# Antibody swaps against a HEAT repeat domain-containing protein

A glutamate on one of the target's helices sits at the centre of this site, surrounded by aromatic, polar and charged antibody side chains. The target is a HEAT repeat domain-containing protein, and the binder is an antibody Fv. Every structure and outcome here comes from computation, with nothing measured at the bench.

Target sequence: MHDGGDYRRLAERTSNPDVLRRLAIGEYPFVWHAIADNPAAPTDLLAALAGRRQQVWNDNRLLRLLAAHPALTGEALDGLVDLVGDRLREGDRPYAAVLELARRPELSAERLLPLGRQPGASARLRRGITRALAERPDR

Starting Fv: VH: QVQLVQSGAEVKKPGASVKVSCKASGYTFTDYAMHWVRQAPGQGLEWMGYIIPYNGYTKYNEKFKGKATMTSDTSASTAYMELSSLRSDDTAVYYCARFNDKTISGLDYWGQGTTVTVSS VL: DIVMTQSPSTLSASVGDRVTITCKASQSVSGKFAWYQQKPGKAPKLLISDASKLQSGVPSRFSGSGSGTEFTLTISSLQPDDFATYFCQQANRDTRTFGQGTKLEIK

Here is the predicted structure of the unmutated complex.
Amino acid sequence: MHDGGDYRRLAERTSNPDVLRRLAIGEYPFVWHAIADNPAAPTDLLAALAGRRQQVWNDNRLLRLLAAHPALTGEALDGLVDLVGDRLREGDRPYAAVLELARRPELSAERLLPLGRQPGASARLRRGITRALAERPDR
Amino acid sequence: QVQLVQSGAEVKKPGASVKVSCKASGYTFTDYAMHWVRQAPGQGLEWMGYIIPYNGYTKYNEKFKGKATMTSDTSASTAYMELSSLRSDDTAVYYCARFNDKTISGLDYWGQGTTVTVSS
Amino acid sequence: DIVMTQSPSTLSASVGDRVTITCKASQSVSGKFAWYQQKPGKAPKLLISDASKLQSGVPSRFSGSGSGTEFTLTISSLQPDDFATYFCQQANRDTRTFGQGTKLEIK
Repeated sequence: MHDGGDYRRLAERTSNPDVLRRLAIGEYPFVWHAIADNPAAPTDLLAALAGRRQQVWNDNRLLRLLAAHPALTGEALDGLVDLVGDRLREGDRPYAAVLELARRPELSAERLLPLGRQPGASARLRRGITRALAERPDR
Repeated sequence: QVQLVQSGAEVKKPGASVKVSCKASGYTFTDYAMHWVRQAPGQGLEWMGYIIPYNGYTKYNEKFKGKATMTSDTSASTAYMELSSLRSDDTAVYYCARFNDKTISGLDYWGQGTTVTVSS
Repeated sequence: DIVMTQSPSTLSASVGDRVTITCKASQSVSGKFAWYQQKPGKAPKLLISDASKLQSGVPSRFSGSGSGTEFTLTISSLQPDDFATYFCQQANRDTRTFGQGTKLEIK
């Protein structure tokens, strides 16, 4: 039996990156969420998931999970900053993802504070970014 | 055309303070971080920190915390860097430099530099 | 702190030569890396950002490569205007560190 719930449970349990890549071909947002929450997910797969779109609610949750994922680092992480900025300009309001990015000490404040100035950003988001930056470890 | 014009050379005694200005033109001042970098005579470049004029957010190199104070005046499109308790080893050229927000690393426009000389 | 070590410290070369300057970081900087040119009495000039992105107005004979901890600046055919001091710079973890510089002199 192979329904979306079976795929989600496999995405949650597997440690095999090749299985995760195959599951990512499907069009189930809750499977994508399970992949983005799986510690075994490789960086290139996480980066590819960031571009996936269905419904704004599911898209914003996916971005939050990706922003918090330890394996999303380097250029892929900086690329997510740019992508989240684009989503703000489009009106999608991925605020949880922005705040997760602001907690990442490898990202510079000069890249994150402009996200609060995007047309789709709220005053609450701007305050949240500032608070997250102030709470960063020094190094 | 982006331009950063800094205040003139300063000669100070040990223990004094100095405030260097950097006036920006040719772009929206509040949109870009402004960095400060110093260069002692015959030495390399040393990053001091930056300010984001939009909200006054500052990040300092740990070496300069308590020593340097970065501020801005958005109505004058001007960034400031003040050094306190000057010592002879603070003698350097001090540059302001703008972060290029189309990159993740680059400081694309630099002021001409301000020479600060600290001597007894 | 991330230490940036450039080599060589001084390089003598002739017009037309291909020159390579290297910079090693004490830990990974994930491509958050830039090269600057500085002439005596002048401010630094950005040449390359993001390890390999050529700044607008910089001649195509300049190129950058590398990732992680090791980066190179290459000048494919040296011109008289290229005799200067070159600095690398990392921008990882919301900090910046410059290398000590490489002085490129005419042979």

Numbering runs sequentially along each chain. Antibody residues are marked VH or VL, and unmarked residues belong to the target.

That glutamate is Glu110. At the start it forms a salt bridge with VL Arg96, hydrogen-bonds to VH His35 and rests against VH Ala33, VH Tyr50, VH Ile52 and VH Phe99. CDR-H2 also covers Leu113 and reaches Arg117, while VL Lys32 pairs with Asp78. Each candidate is made from, and compared with, the best design so far: the incumbent.

## VH I52V

Swapping isoleucine for valine in CDR-H2 gives a better predicted binder. VH Ile52 lies against both Glu110 and Leu113, whereas the shorter valine keeps only Leu113. Elsewhere, VL Arg93 comes into contact with Glu106. Removing a carbon may ease crowding beside the glutamate while preserving a hydrophobic partner for the leucine. This candidate becomes the incumbent.

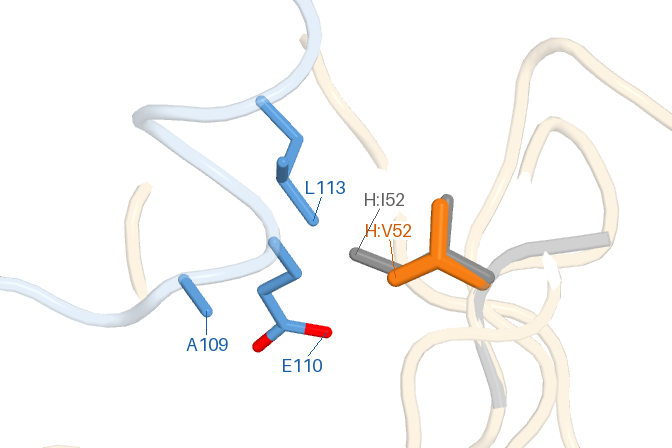
VH I52V, with the old side chain in gray, the new one in orange, and target Ala109, Glu110 and Leu113 in blue. Throughout, dashed lines are the polar contacts of just the one model drawn; the text counts only contacts that most of the models share.

## VH T30Q and VL G31N

With T30Q in CDR-H1 and G31N in CDR-L1, the candidate ranks higher. VH Thr30 only grazes Arg117, but the longer glutamine settles against it. VL Gly31 has no lasting target contact, while asparagine touches Glu75 and hydrogen-bonds to it. VH Tyr54 also gains packing and a backbone hydrogen bond at Leu113, although VH Tyr50 loses its bond to the Ala109 backbone. Either swap could account for the gain, and both carry forward.

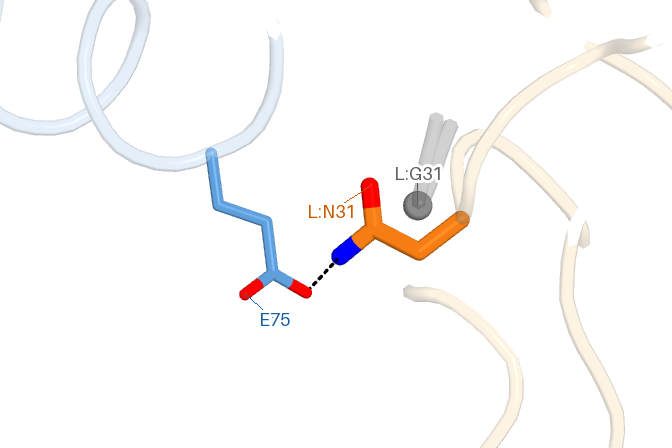
VL G31N beside target Glu75.

## VH Y54D

Y54D in CDR-H2 is expected to reduce affinity. The tyrosine lies against Leu113 and Arg117 and hydrogen-bonds to the Leu113 backbone. Aspartate stays with Arg117 and forms a salt bridge to it, but gives up Leu113. Pairing the charges apparently does not repay the loss of a broad ring and its hydroxyl, so the incumbent stays.

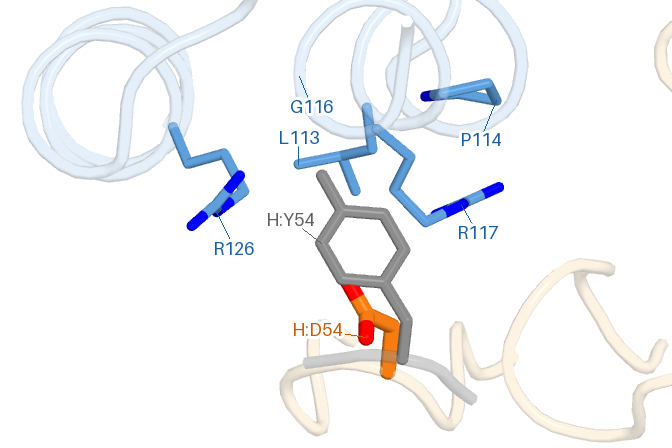
VH Y54D with target Leu113, Pro114, Gly116, Arg117 and Arg126.

## VH Y50R

The Y50R candidate, also in CDR-H2, ranks far lower and is dropped. VH Tyr50 presses against Glu110 and hydrogen-bonds to its backbone. With arginine, the antibody cannot be placed reliably on the target, so there are no new contacts to interpret. Glu110 already has a positive partner in VL Arg96, and plausibly needs the ring's shape more than another charge.

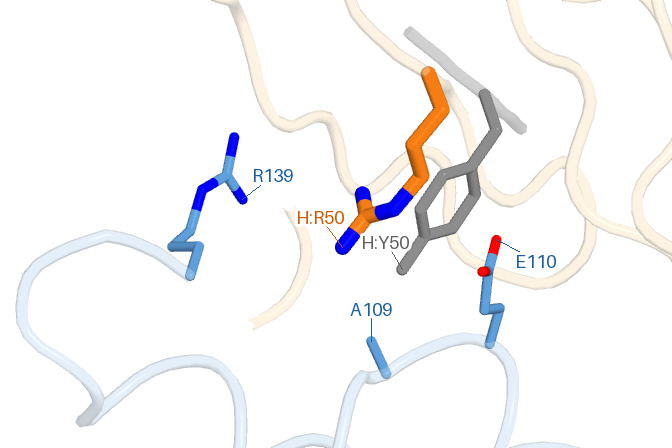
VH Y50R with target Ala109, Glu110 and Arg139.

## VH F99W and VL D94Y

Combining F99W in CDR-H3 with D94Y in CDR-L3 makes a far poorer predicted binder. In the incumbent, VH Phe99 rests on Glu110 and Arg111. VL Asp94 touches Ser108 and hydrogen-bonds to the Ala109 backbone, despite sitting near the like-charged Glu110. The candidate yields no dependable bound arrangement. Both swaps add bulk, so crowding is a reasonable guess, but neither can be blamed alone. Neither is kept.

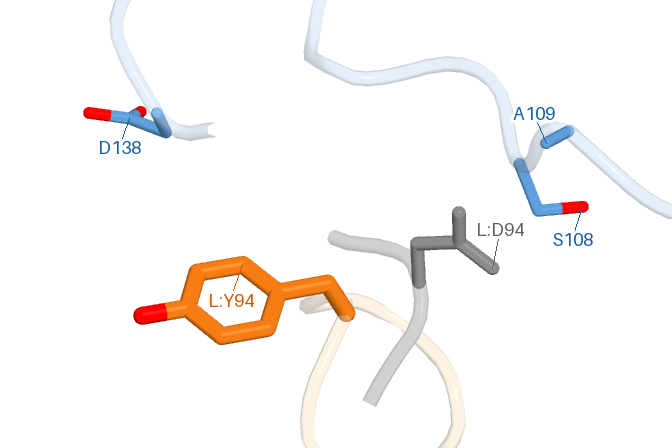
VL D94Y laid onto the earlier design's pose, near target Ser108, Ala109 and Asp138.

## VL N31S

N31S leaves the ranking about where it was. Serine retains the asparagine's hydrogen bond to Glu75 but loses its packing there. That suggests the packing adds little, and that either small polar side chain suits this acidic neighbour. The incumbent keeps VL Asn31.

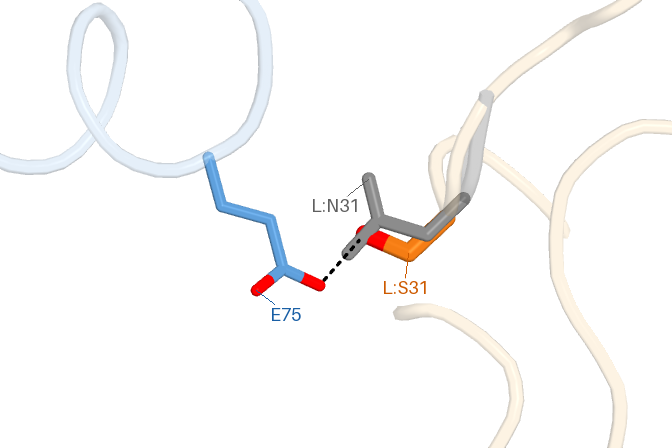
VL N31S next to target Glu75.

## VH N55A

N55A in CDR-H2 is expected to enhance affinity. Asparagine and alanine both merely brush Leu113 and Thr130, so their own contacts do not explain the result. The gains appear nearby: VH Asp31 now lies against Arg117, VH Tyr32 against Pro114, and VH Tyr54 against Arg126. A smaller side chain may let the surrounding loops sit closer to the target. This is the new incumbent.

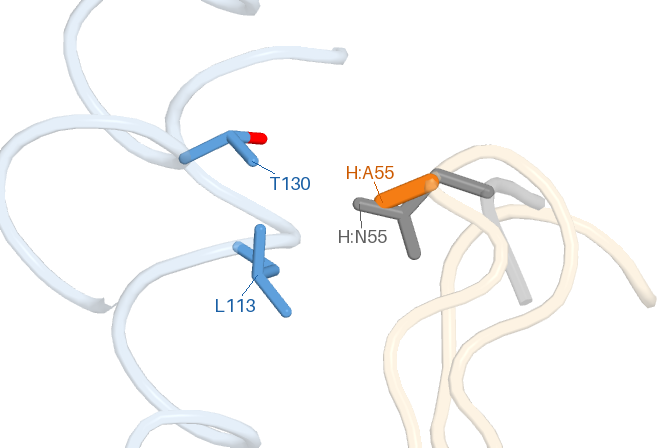
VH N55A with target Leu113 and Thr130.

## VH Y32F

Y32F in CDR-H1 gives a comparable predicted binder. Phenylalanine meets Pro114 just as tyrosine does, so the hydroxyl seems dispensable against this nonpolar residue. The swap is not carried forward.

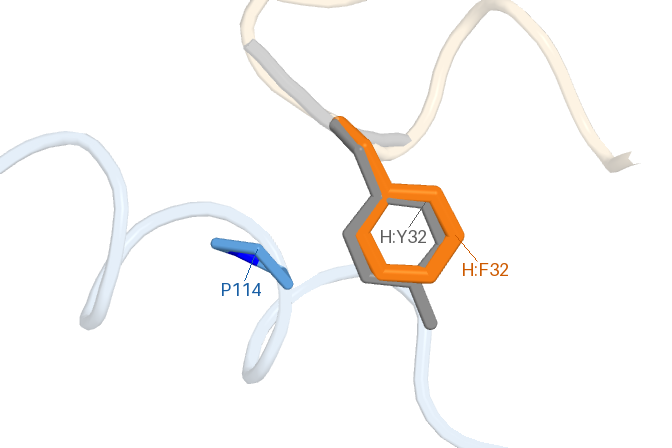
VH Y32F beside target Pro114.

## VH Y32N

With Y32N, the candidate ranks about level with the incumbent. Asparagine lets go of Pro114, and the backbone hydrogen bond from VL Asp94 to Ser108 also disappears. Together with Y32F, this suggests that even the ring contributes little: a visible contact need not be an important one. VH Tyr32 stays.

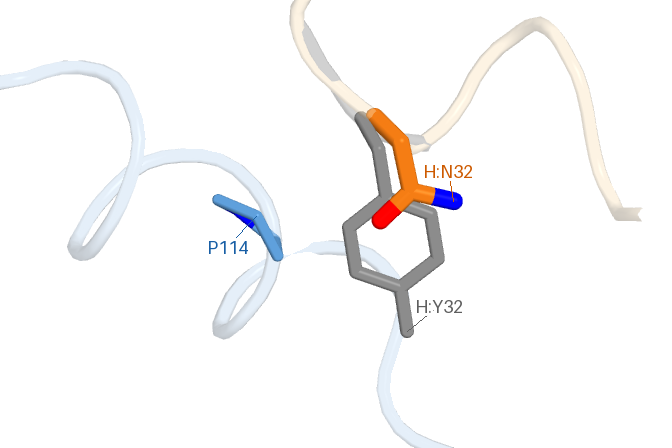
VH Y32N beside target Pro114.

## VL K32Y and VL D94T

K32Y in CDR-L1 and D94T in CDR-L3 together are expected to reduce affinity sharply. VL Lys32 makes a salt bridge with Asp78 and a hydrogen bond to the Glu106 backbone. Tyrosine touches and hydrogen-bonds to Asp78, but supplies neither the charge nor the link to Glu106. Threonine abandons the bonds VL Asp94 makes with Ser108 and Ala109, and only skims Arg139.

VH Ala33 and VL Asn31 also lose packing, and VH Lys102 ends up near the like-charged Arg89. Any relief from removing an acid beside Glu110 is apparently outweighed, though the two swaps cannot be separated. Both are discarded.

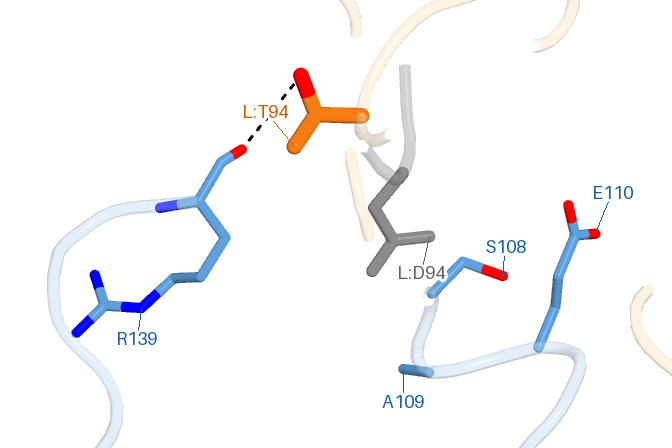
VL D94T with target Ser108, Ala109, Glu110 and Arg139.

## VH F99D

F99D ranks far lower. The phenylalanine's contacts with Glu110 and Arg111 have no readable replacement, because the modelled complex is too uncertain. Aspartate removes the ring and would put a negative charge beside the central glutamate, which probably repels it. The incumbent is unchanged.

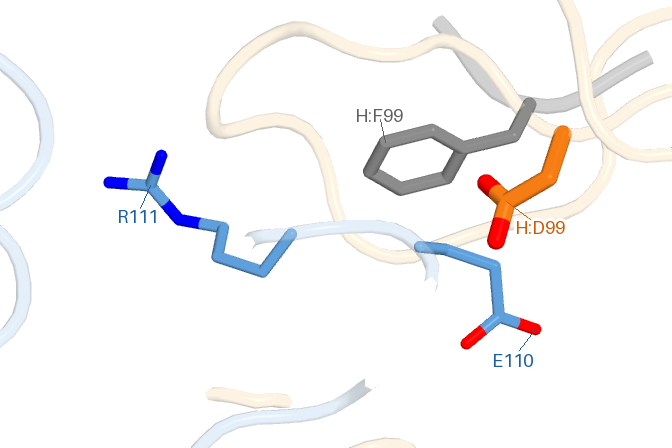
VH F99D with target Glu110 and Arg111.

## VH Y54V

Y54V produces a much poorer predicted binder. Valine still touches Leu113, but loses the tyrosine's hydrogen bond to that residue's backbone and its contacts with Arg117 and Arg126. The antibody shifts: VH Gln30 leaves Arg117, VH Asp31 loses its salt bridge there, and VH Tyr32 leaves Pro114. New CDR-H2 contacts with Ala109, Leu133 and Arg136 do not compensate. The tyrosine, which is retained, seems to help hold CDR-H1 in position.

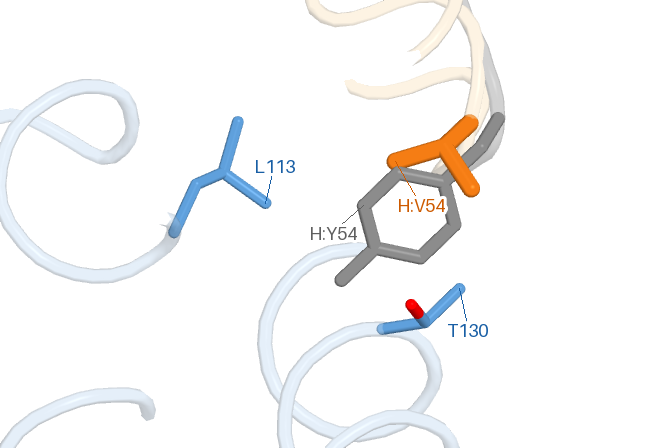
VH Y54V near target Leu113 and Thr130, with the old binder laid onto the new pose.

## VH I104W

I104W in CDR-H3 leaves predicted affinity essentially unchanged. The incumbent's isoleucine contacts Arg111, while tryptophan also spreads over Asp78, Val81 and Leu107. VH Asp101 and VH Thr103 gain backbone hydrogen bonds to Arg111, and VL Asp94 gains packing against Ala109. However, the bonds from VL Lys32 to Glu106 and from VL Asp94 to Ser108 are lost. The gains and losses may simply cancel, and isoleucine stays.

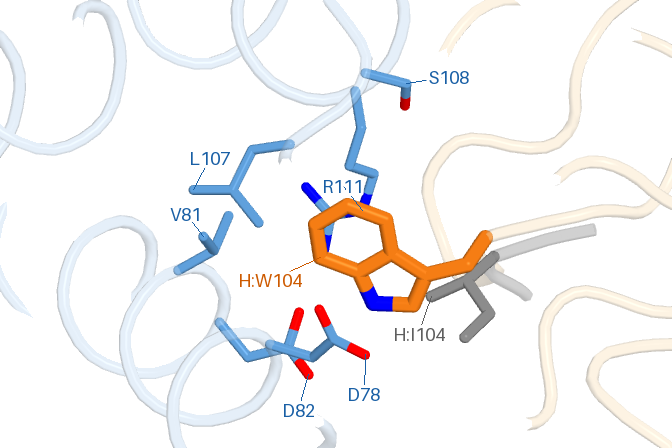
VH I104W among target Asp78, Val81, Asp82, Leu107, Ser108 and Arg111.

## VH F99N

The F99N candidate ranks lower and is not kept. Asparagine trades the ring's packing against Glu110 and Arg111 for a hydrogen bond to Glu110. VL Arg93 gains a bond to the Pro105 backbone, while VL Lys32 loses its bond to Glu106 and VL Asp94 its bond to Ser108. The neutral amide does less harm than aspartate, consistent with charge repulsion in F99D, but it seems unable to replace the ring.

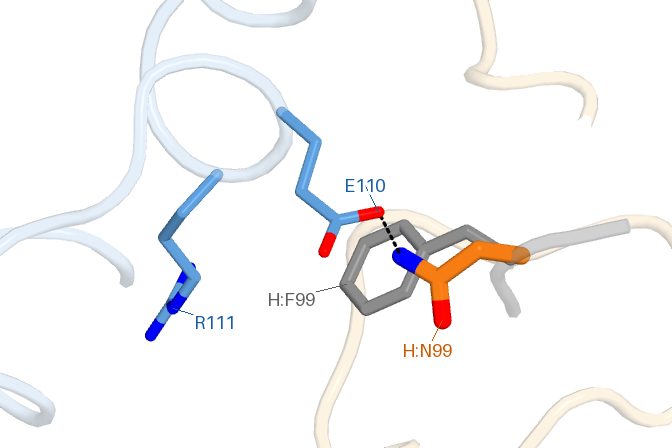
VH F99N with target Glu110 and Arg111.

## VH Y54Q and VL R93K

Pairing Y54Q in CDR-H2 with R93K in CDR-L3 gives a poorer predicted binder. Glutamine preserves the Leu113 backbone bond and the Arg117 contact, but not the tyrosine's packing against Leu113 and Arg126. Lysine loses the arginine's contact with Glu106. VH Gln30 also leaves Arg117, and VL Asp94 loses its bond to Ser108. The result fits a preference for VH Tyr54, although R93K may share responsibility. The incumbent stands.

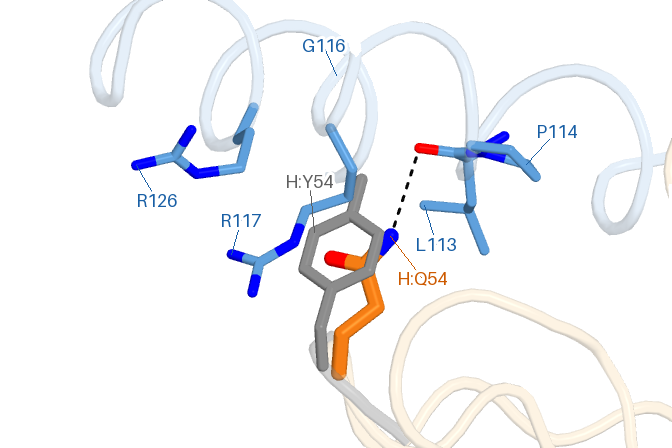
VH Y54Q with target Leu113, Pro114, Gly116, Arg117 and Arg126.

## VH T30Q, I52V and N55A with VL G31N

The best design overall carries these four swaps and ranks far higher than the start.

Final Fv: VH: QVQLVQSGAEVKKPGASVKVSCKASGYTFQDYAMHWVRQAPGQGLEWMGYIVPYAGYTKYNEKFKGKATMTSDTSASTAYMELSSLRSDDTAVYYCARFNDKTISGLDYWGQGTTVTVSS VL: DIVMTQSPSTLSASVGDRVTITCKASQSVSNKFAWYQQKPGKAPKLLISDASKLQSGVPSRFSGSGSGTEFTLTISSLQPDDFATYFCQQANRDTRTFGQGTKLEIK

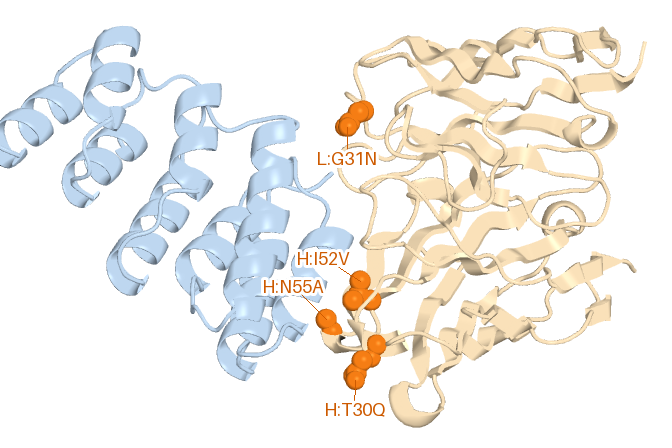
The whole final complex, with the target in pale blue, the binder in pale orange and the side chains that differ from the start as orange spheres.

## What this target wants from a binder

The predictions favor enclosing Glu110 with the aromatic rings of VH Tyr50 and VH Phe99. VH His35 and VL Arg96 supply its polar partners, though neither is varied here. Around Leu113, Arg117 and Arg126, they favor VH Tyr54, which combines broad packing with a hydrogen bond, flanked by the smaller VH Val52 and VH Ala55. VH Gln30 and VH Asp31 also engage Arg117, and VH Tyr57 covers the hydrophobic Ala109, Leu113 and Leu133.

On VL, the favored designs offer asparagine or serine at position 31 to Glu75, lysine at 32 to Asp78, and aspartate at 94 to Ser108 and Ala109. Support for the last two comes only from paired swaps. VH positions 32 and 104 accept the alternatives tried with little change in rank.

The predictions argue against trading the rings at VH positions 50, 54 or 99 for charged or smaller side chains, even where a new salt bridge or hydrogen bond forms, and against enlarging VH position 99 and VL position 94 together.